# Minibinder design against a WbuC family cupin

The target is a WbuC family cupin fold metalloprotein from Lentisphaera araneosa.

Target sequence: MIKLEVAANKSARKRAHLNLHDSFEDPIQRICIAIDQESYIPPHMYPQKEKWEMIVAVKGRAAVLFFDELSCITKKVELGLKSELHAIQIPAGTWHSIVPLDPVTIIMKIKQGPYNPEQVTYFAEWAPSEKGKHQAIREWYRSAQVGTSFTS

Starting binder: SEEEVEIRSSGGSVSSEAIKLLRELLKVLRELQKSDLSDEEFKERLRRAADIVEKLLKAFQGSGNGEQKEIIFRRN

Co-folded model of the target and the binder:
């Protein structure tokens, strides 16, 4: 059997998902995600009022970063079983991203269902796209402090 | 010693039911740290954790947009 973190390492996006809900119609979607160290999650937000998320650390540590409209980090929290915080809710309309802090990092994402393929995701224009060069921003995600802005 | 659970929120109170669910969640998360779990055991524990979180969302009453909740397990 392939471990989820092994699947993430072999994937193009360097992430692997395991759905824990029964169907896309479930009013609460629960997804386990392994995030490889090379994965890049661009800064993004969901503008629809009902599209909150909750992130729970399952294995390893992850940082959740929050941004203003101009790339300034407004909040940065570490999630992990040995960290101060174990879970955080991300309100709708909030610019954010997630970066793994350990070689094996697994989170659970809980989000409002049902799944809506027409849901709009806004990506921050100041950041590289997922297919662009993202090494610098991944390094910045890990090392930057609250109050700093992205400049490559 | 007994681990403490804290929820940090911009509003709303936390019920005794939610606290009990958070303690149960902590126990499952600790089991998930074991290095000797089979893939099937790991998936079973993940499903239990997901079920607990679903109950927590219902217990939070009014969990929604604009509200940020943080879950803290303190270690003394």
């Amino acid at each position: 059997m392939i471990k989820l973190e092994v699947a993430a390492n072999k994937s193009a996006r360097k992430r692997a998902h395991l759905n824990l809900h029964d169907s896309f119609e479930d009013p609460i979607q629960r997804i386990c995600i392994a995030i490889d160290q090379e994965s890049y999650i661009p800064p993004h937000m969901y503008p629809q009022k009902e599209k909150w998320e909750m992130i729970v650390a399952v294995k390893g540590r992850a940082a959740v970063l929050f941004f203003d409209e101009l790339s300034c980090i407004t909040k940065k929290v570490e999630l992990g079983l040995k960290s101060e915080l174990h879970a955080i809710q991300i309100p709708a309309g909030t610019w954010h991203s997630i970066v793994p802090l350990d070689p094996v990092t697994i989170i659970m994402k809980i989000k409002q269902g049902p799944y809506n393929p027409e849901q709009v995701t806004y990506f921050a224009e100041w950041a590289p796209s997922e297919k662009g060069k993202h090494q610098a921003i991944r390094e910045w995600y890990r090392s930057a402090q609250v109050g700093t802005s992205f400049t490559s | 010693s007994e681990e403490e659970v804290e929820i940090r929120s911009s509003g709303g109170s936390v019920s005794s039911e939610a606290i009990k669910l958070l303690r149960e969640l902590l126990k499952v998360l600790r089991e998930l740290q074991k290095s000797d779990l089979s893939d099937e055991e790991f998936k079973e524990r993940l499903r239990r954790a997901a079920d607990i979180v679903e109950k927590l969302l219902k217990a939070f009453q009014g969990s929604g947009n604009g509200e940020q909740k943080e879950i803290i397990f303190r270690r003394n």

All structures and changes in binding described here came from computation, not measurement.

Round 1. With Q33W, L46W and R75S, the binder was predicted to bind worse. Its L46 had nestled against the target's L20, C32 and V58, while Q33 and R75 had hydrogen-bonded to target backbone. The variant could not be placed reliably, so crowding by tryptophan was only a possible cause.

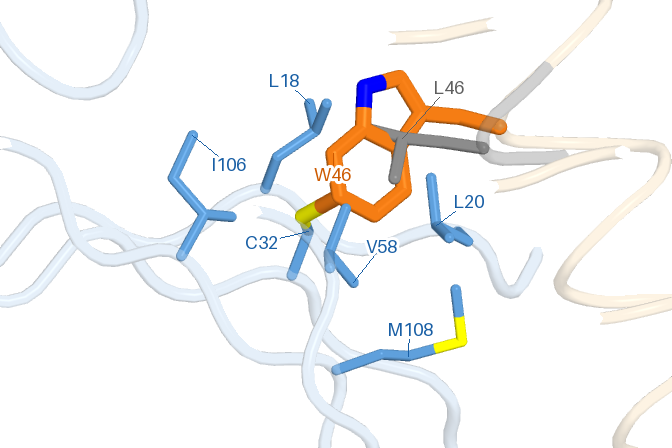
Binder swap L46W near target L20, C32 and V58, with the old side chain gray, the new one orange and target residues blue. Only one of the repeated predictions is pictured each time, with dashes for its possible hydrogen bonds; some don't hold up in repeat predictions, and the text doesn't count them.

Round 2. D51Y, G64F and F73L left computed binding about level. The binder's new F64 reached the target's W52, M54 and Q89, but Y51 gave up a salt bridge to target R30, and L73 lost a backbone hydrogen bond to target H86. Gains and losses may have cancelled.

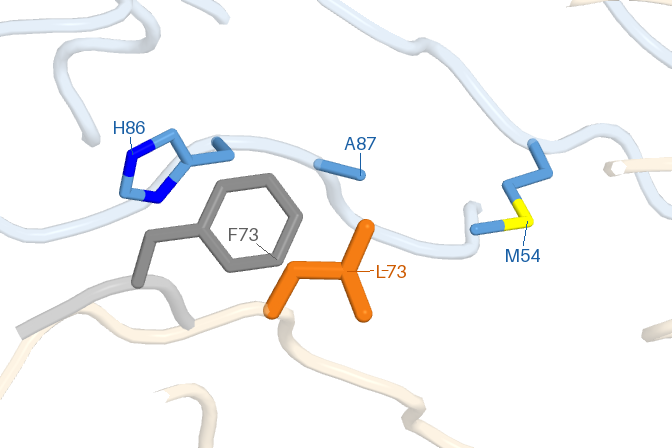
F73L beside target M54, H86 and A87.

Round 3. The pair R8Q and E70G ranked about the same as the incumbent. Salt bridges to the target's E84 and K75 disappeared, while binder R47 gained one to target D22. Neither original bridge seemed essential.

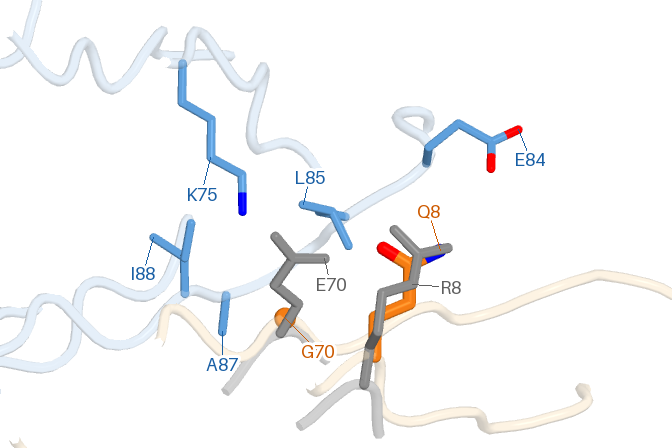
E70G and R8Q with target K75, E84, L85 and I88.

Round 4. Computed binding went down with A50V, V53R and S63A, and the pose became uncertain. On the binder's second helix, A50 had faced the target's L20, R30 and M108, and V53 its V56 and I110. Extra bulk or charge probably suited this largely nonpolar patch poorly.

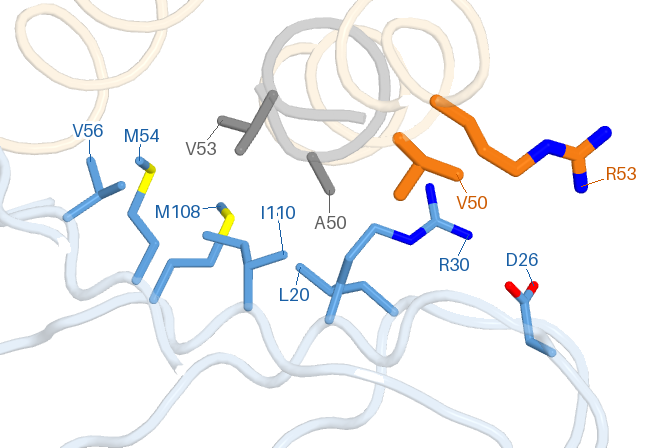
V53R and A50V among target L20, R30, V56, M108 and I110.

Round 5. D39E and I72Y made no clear difference to predicted binding. The longer E39 hydrogen-bonded to the backbone of target K3. In the binder's second strand, Y72 kept contact with target L85 but not E84, whose salt bridge passed from binder R8 to R74.

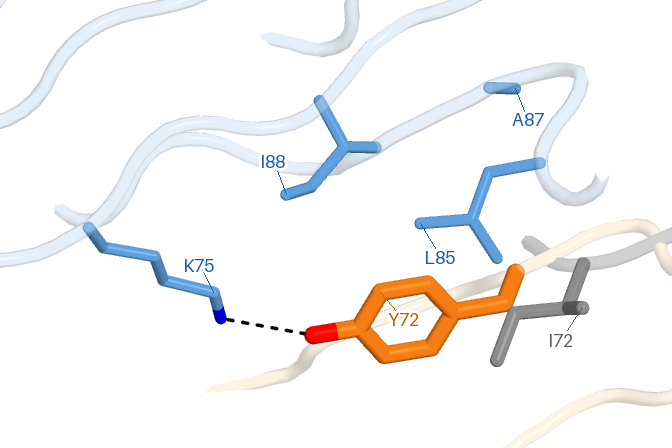
I72Y near target K75, L85 and I88.

Round 6. A variant carrying L46Y and G66Y ranked lower. Binder G66, in a loop, had only grazed target P91. No dependable pose emerged, but an aromatic ring again stood in for L46, suggesting limited room by the target's L20, C32 and V58.

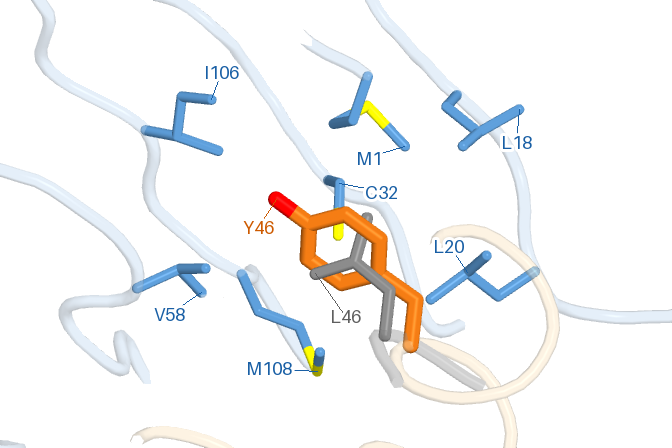
L46Y among target L20, C32 and V58.

Round 7. Predicted binding held steady with N65L and I72Y. The binder's L65 merely brushed target W52, and Y72 again rested on target L85 as the salt bridge from binder R8 was lost. The larger side chains apparently found little new surface.

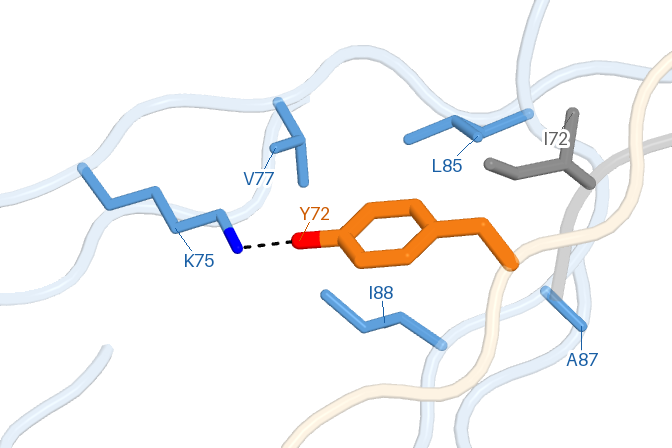
I72Y with target V77, L85 and I88.

Round 8. E67H and F73Y were expected to leave affinity much as it was. Binder position 67 stayed at the fringe, near target Q89. Y73 reproduced phenylalanine's contact and backbone hydrogen bond with target H86, so its hydroxyl seemed to add little.

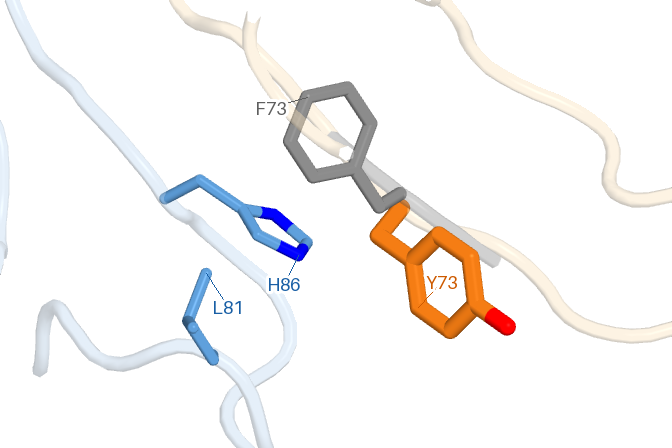
F73Y beside target L81 and H86.

Round 9. L32W and R75F were predicted to weaken binding. Binder L32 had skimmed target V58, and R75 had hydrogen-bonded to the backbone of target L81, which a phenylalanine side chain cannot do. Without a trustworthy pose, the cause remained open.

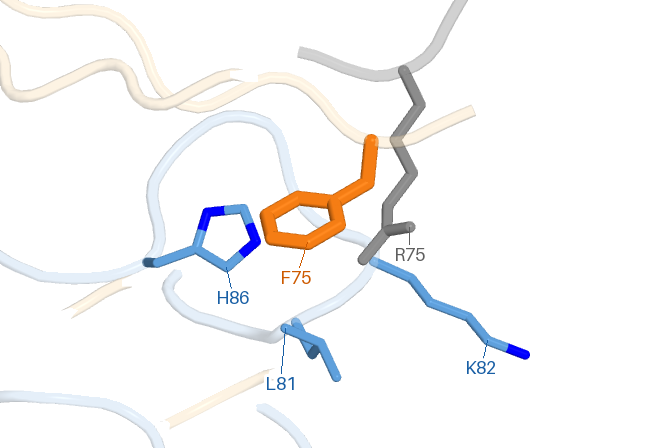
R75F near target L81, K82 and H86.

Round 10. After L29S and E70R, the design ranked lower and its placement was unclear. Serine removed the nonpolar side chain that the binder's first helix had laid on target V56. Arginine put a positive charge where glutamate had paired with target K75. Either could have hurt.

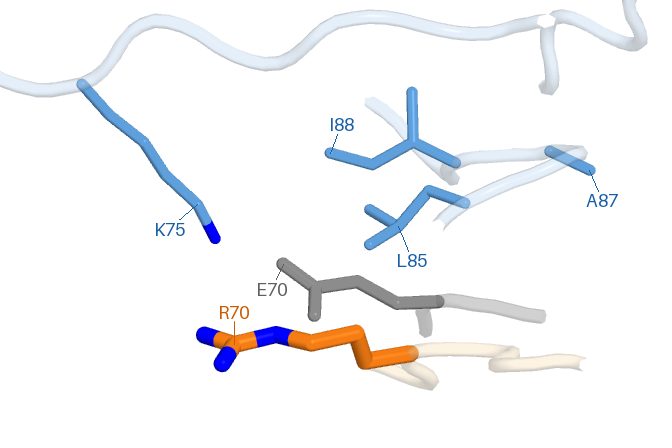
E70R with target K75, L85 and I88.

Round 11. L26W with Q33H lowered computed binding. Both sites lay near target L81, and binder Q33 had also hydrogen-bonded to the backbone of target V58. Rings may have fitted poorly there, though the model was too uncertain to show it.

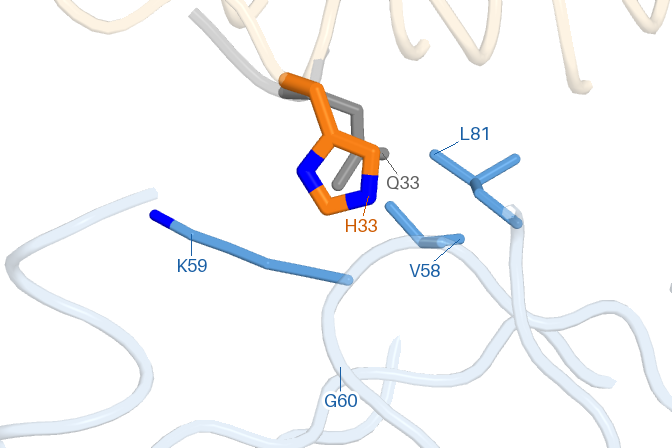
Q33H near target V58, K59 and L81.

Round 12. D39E and Q68M were predicted to improve binding, and this design became the incumbent. In a binder loop, M68 traded glutamine's hydrogen bonds for contact with the target's F66, K75, I88 and P91, a mostly nonpolar patch suited to flexible methionine. Binder E39 met target I2 and K3. Since D39E had brought no gain alongside I72Y, methionine was the likelier contributor, although it was never tested alone.

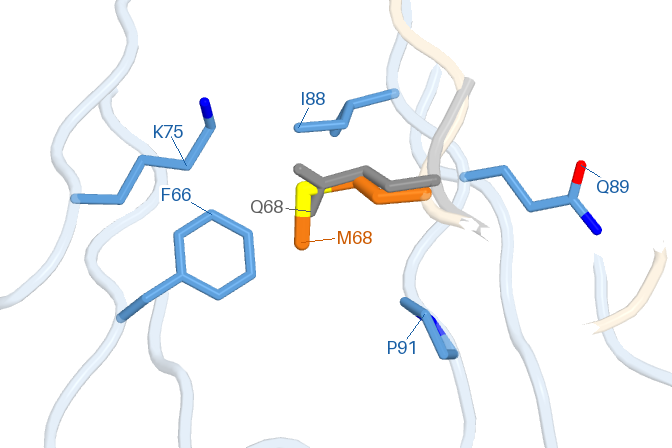
Q68M among target F66, K75, I88 and P91.

Round 13. A50N, V53N and K69M ranked below the new incumbent. Binder N50 hydrogen-bonded to target R30 and the backbone of L20, but binder D51 and E54 both lost their salt bridges to R30. N53 set a polar amide against target I110, while M69 kept its backbone pairing with target Q89. The new hydrogen bonds probably did not repay the lost bridges and the burial of polar groups.

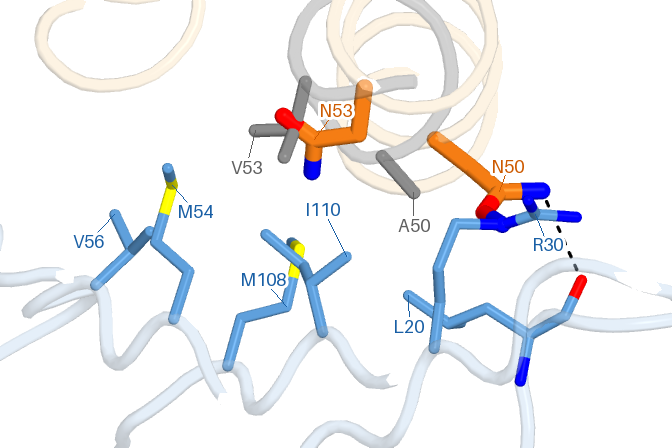
A50N and V53N near target L20, R30 and I110.

Round 14. Computed binding hardly moved with E54A, K69M and F73A. Binder A54 touched target I28 instead of bridging to R30, and M69 kept contact with target Q89 but lost the backbone pairing. A73 still reached target H86, suggesting that the ring was dispensable.

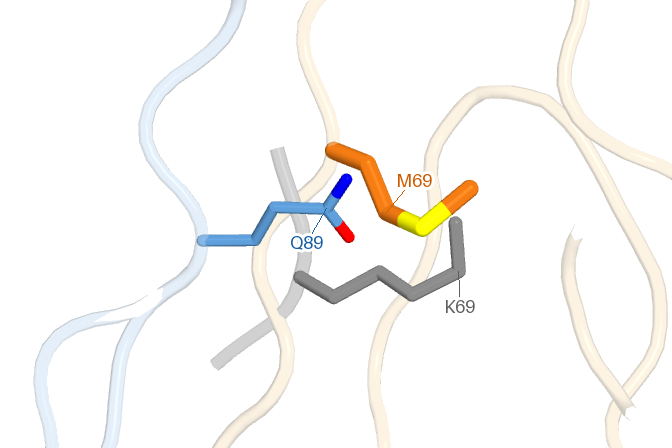
K69M beside target Q89.

Round 15. A50P and E70S were expected to reduce affinity sharply, and no convincing pose was found. Proline lacks the backbone NH that a helix needs, so it may have distorted the binder opposite the target's L20, R30 and M108. Serine removed the salt bridge to target K75, but that loss had been tolerated in round 3, making proline the stronger suspect.

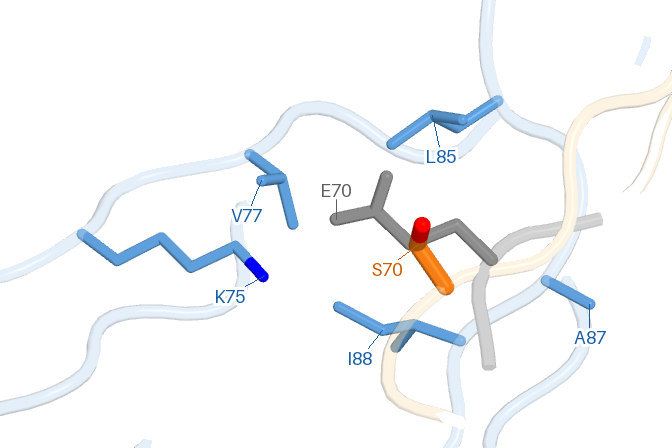
E70S with target K75, L85 and I88.

Round 16. Q33N and V53A ranked higher, and both were carried forward. The shorter N33 preserved the hydrogen bond to target V58's backbone and the contact with L81, and A53 still touched target I110. Binder L29 and L32 gained contact with V58, and L26 with target H86. Smaller side chains perhaps let the helices settle closer, though the swaps could not be credited separately.

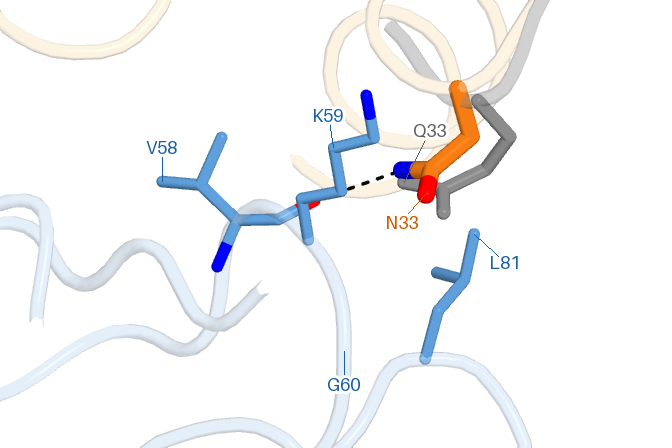
Q33N near target V58, K59 and L81.

Round 17. With L46Y and F73L, computed binding fell steeply. Binder Y46 still met the target's L20 and C32 but lost V58, as did binder L29 and L32. L73 retained its contacts with target E84 and H86. This pointed to tyrosine disturbing the fit around V58, consistent with the earlier aromatic swaps at 46.

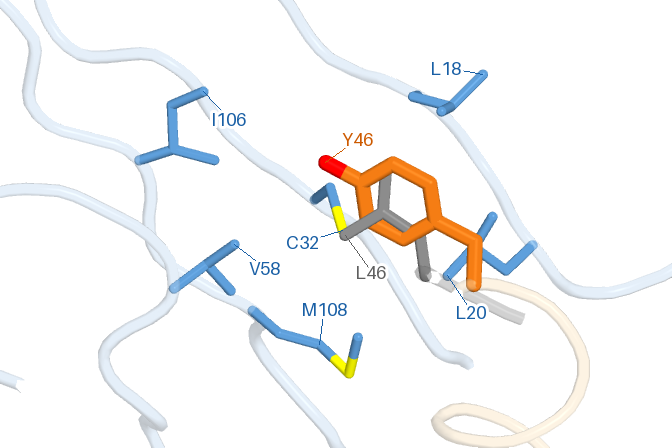
L46Y with target L20, C32 and V58.

Round 18. L22A, Q61R and F73G were expected to enhance affinity, and the variant replaced the incumbent. Binder G73 lost side-chain contact with target H86 but kept backbone hydrogen bonds to E84 and H86. A22 made no lasting target contact, and R61 only grazed target Q112. Binder E39 and F42 shifted toward target M1, and L29 gained L81. These modest changes did not clearly explain the gain.

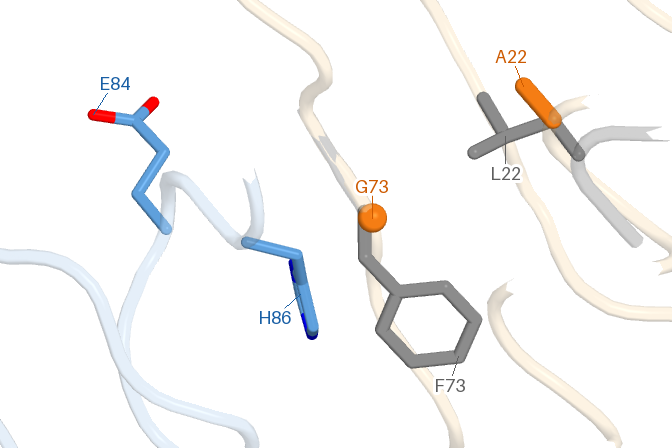
F73G and L22A, with target E84 and H86.

The round 18 design was the best overall and was predicted to bind far better than the start, with a confidently modelled interface. It carried L22A, Q33N, D39E, V53A, Q61R, Q68M and F73G.

Final binder: SEEEVEIRSSGGSVSSEAIKLARELLKVLRELNKSDLSEEEFKERLRRAADIAEKLLKAFRGSGNGEMKEIIGRRN

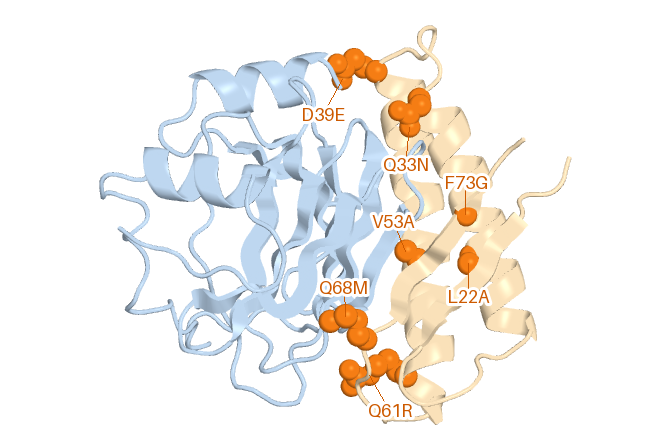
The final complex, with the target pale blue, the binder pale orange and side chains that differ from the start as orange spheres.

The predictions favored compact, nonpolar binder side chains against the target's strands: L29 and L46 around target V58, alanines at 50 and 53 by target L20, M108 and I110, and L57 by target W52 and M54. Around these sat a small amide at binder 33, bonding to target backbone, and acids at 51 and 54 facing target R30, where losing either bridge alone appeared tolerable. Binder residues 69 to 73 paired with the backbone of target 84 to 89, needing no large side chain at 73, while methionine at 68 covered the patch around target F66, I88 and P91.

The predictions disfavored designs with rings at binder 33 or 46, anything larger than alanine at 50, or arginine or asparagine at 53. Every round combined swaps, so these preferences for single positions remain inferences.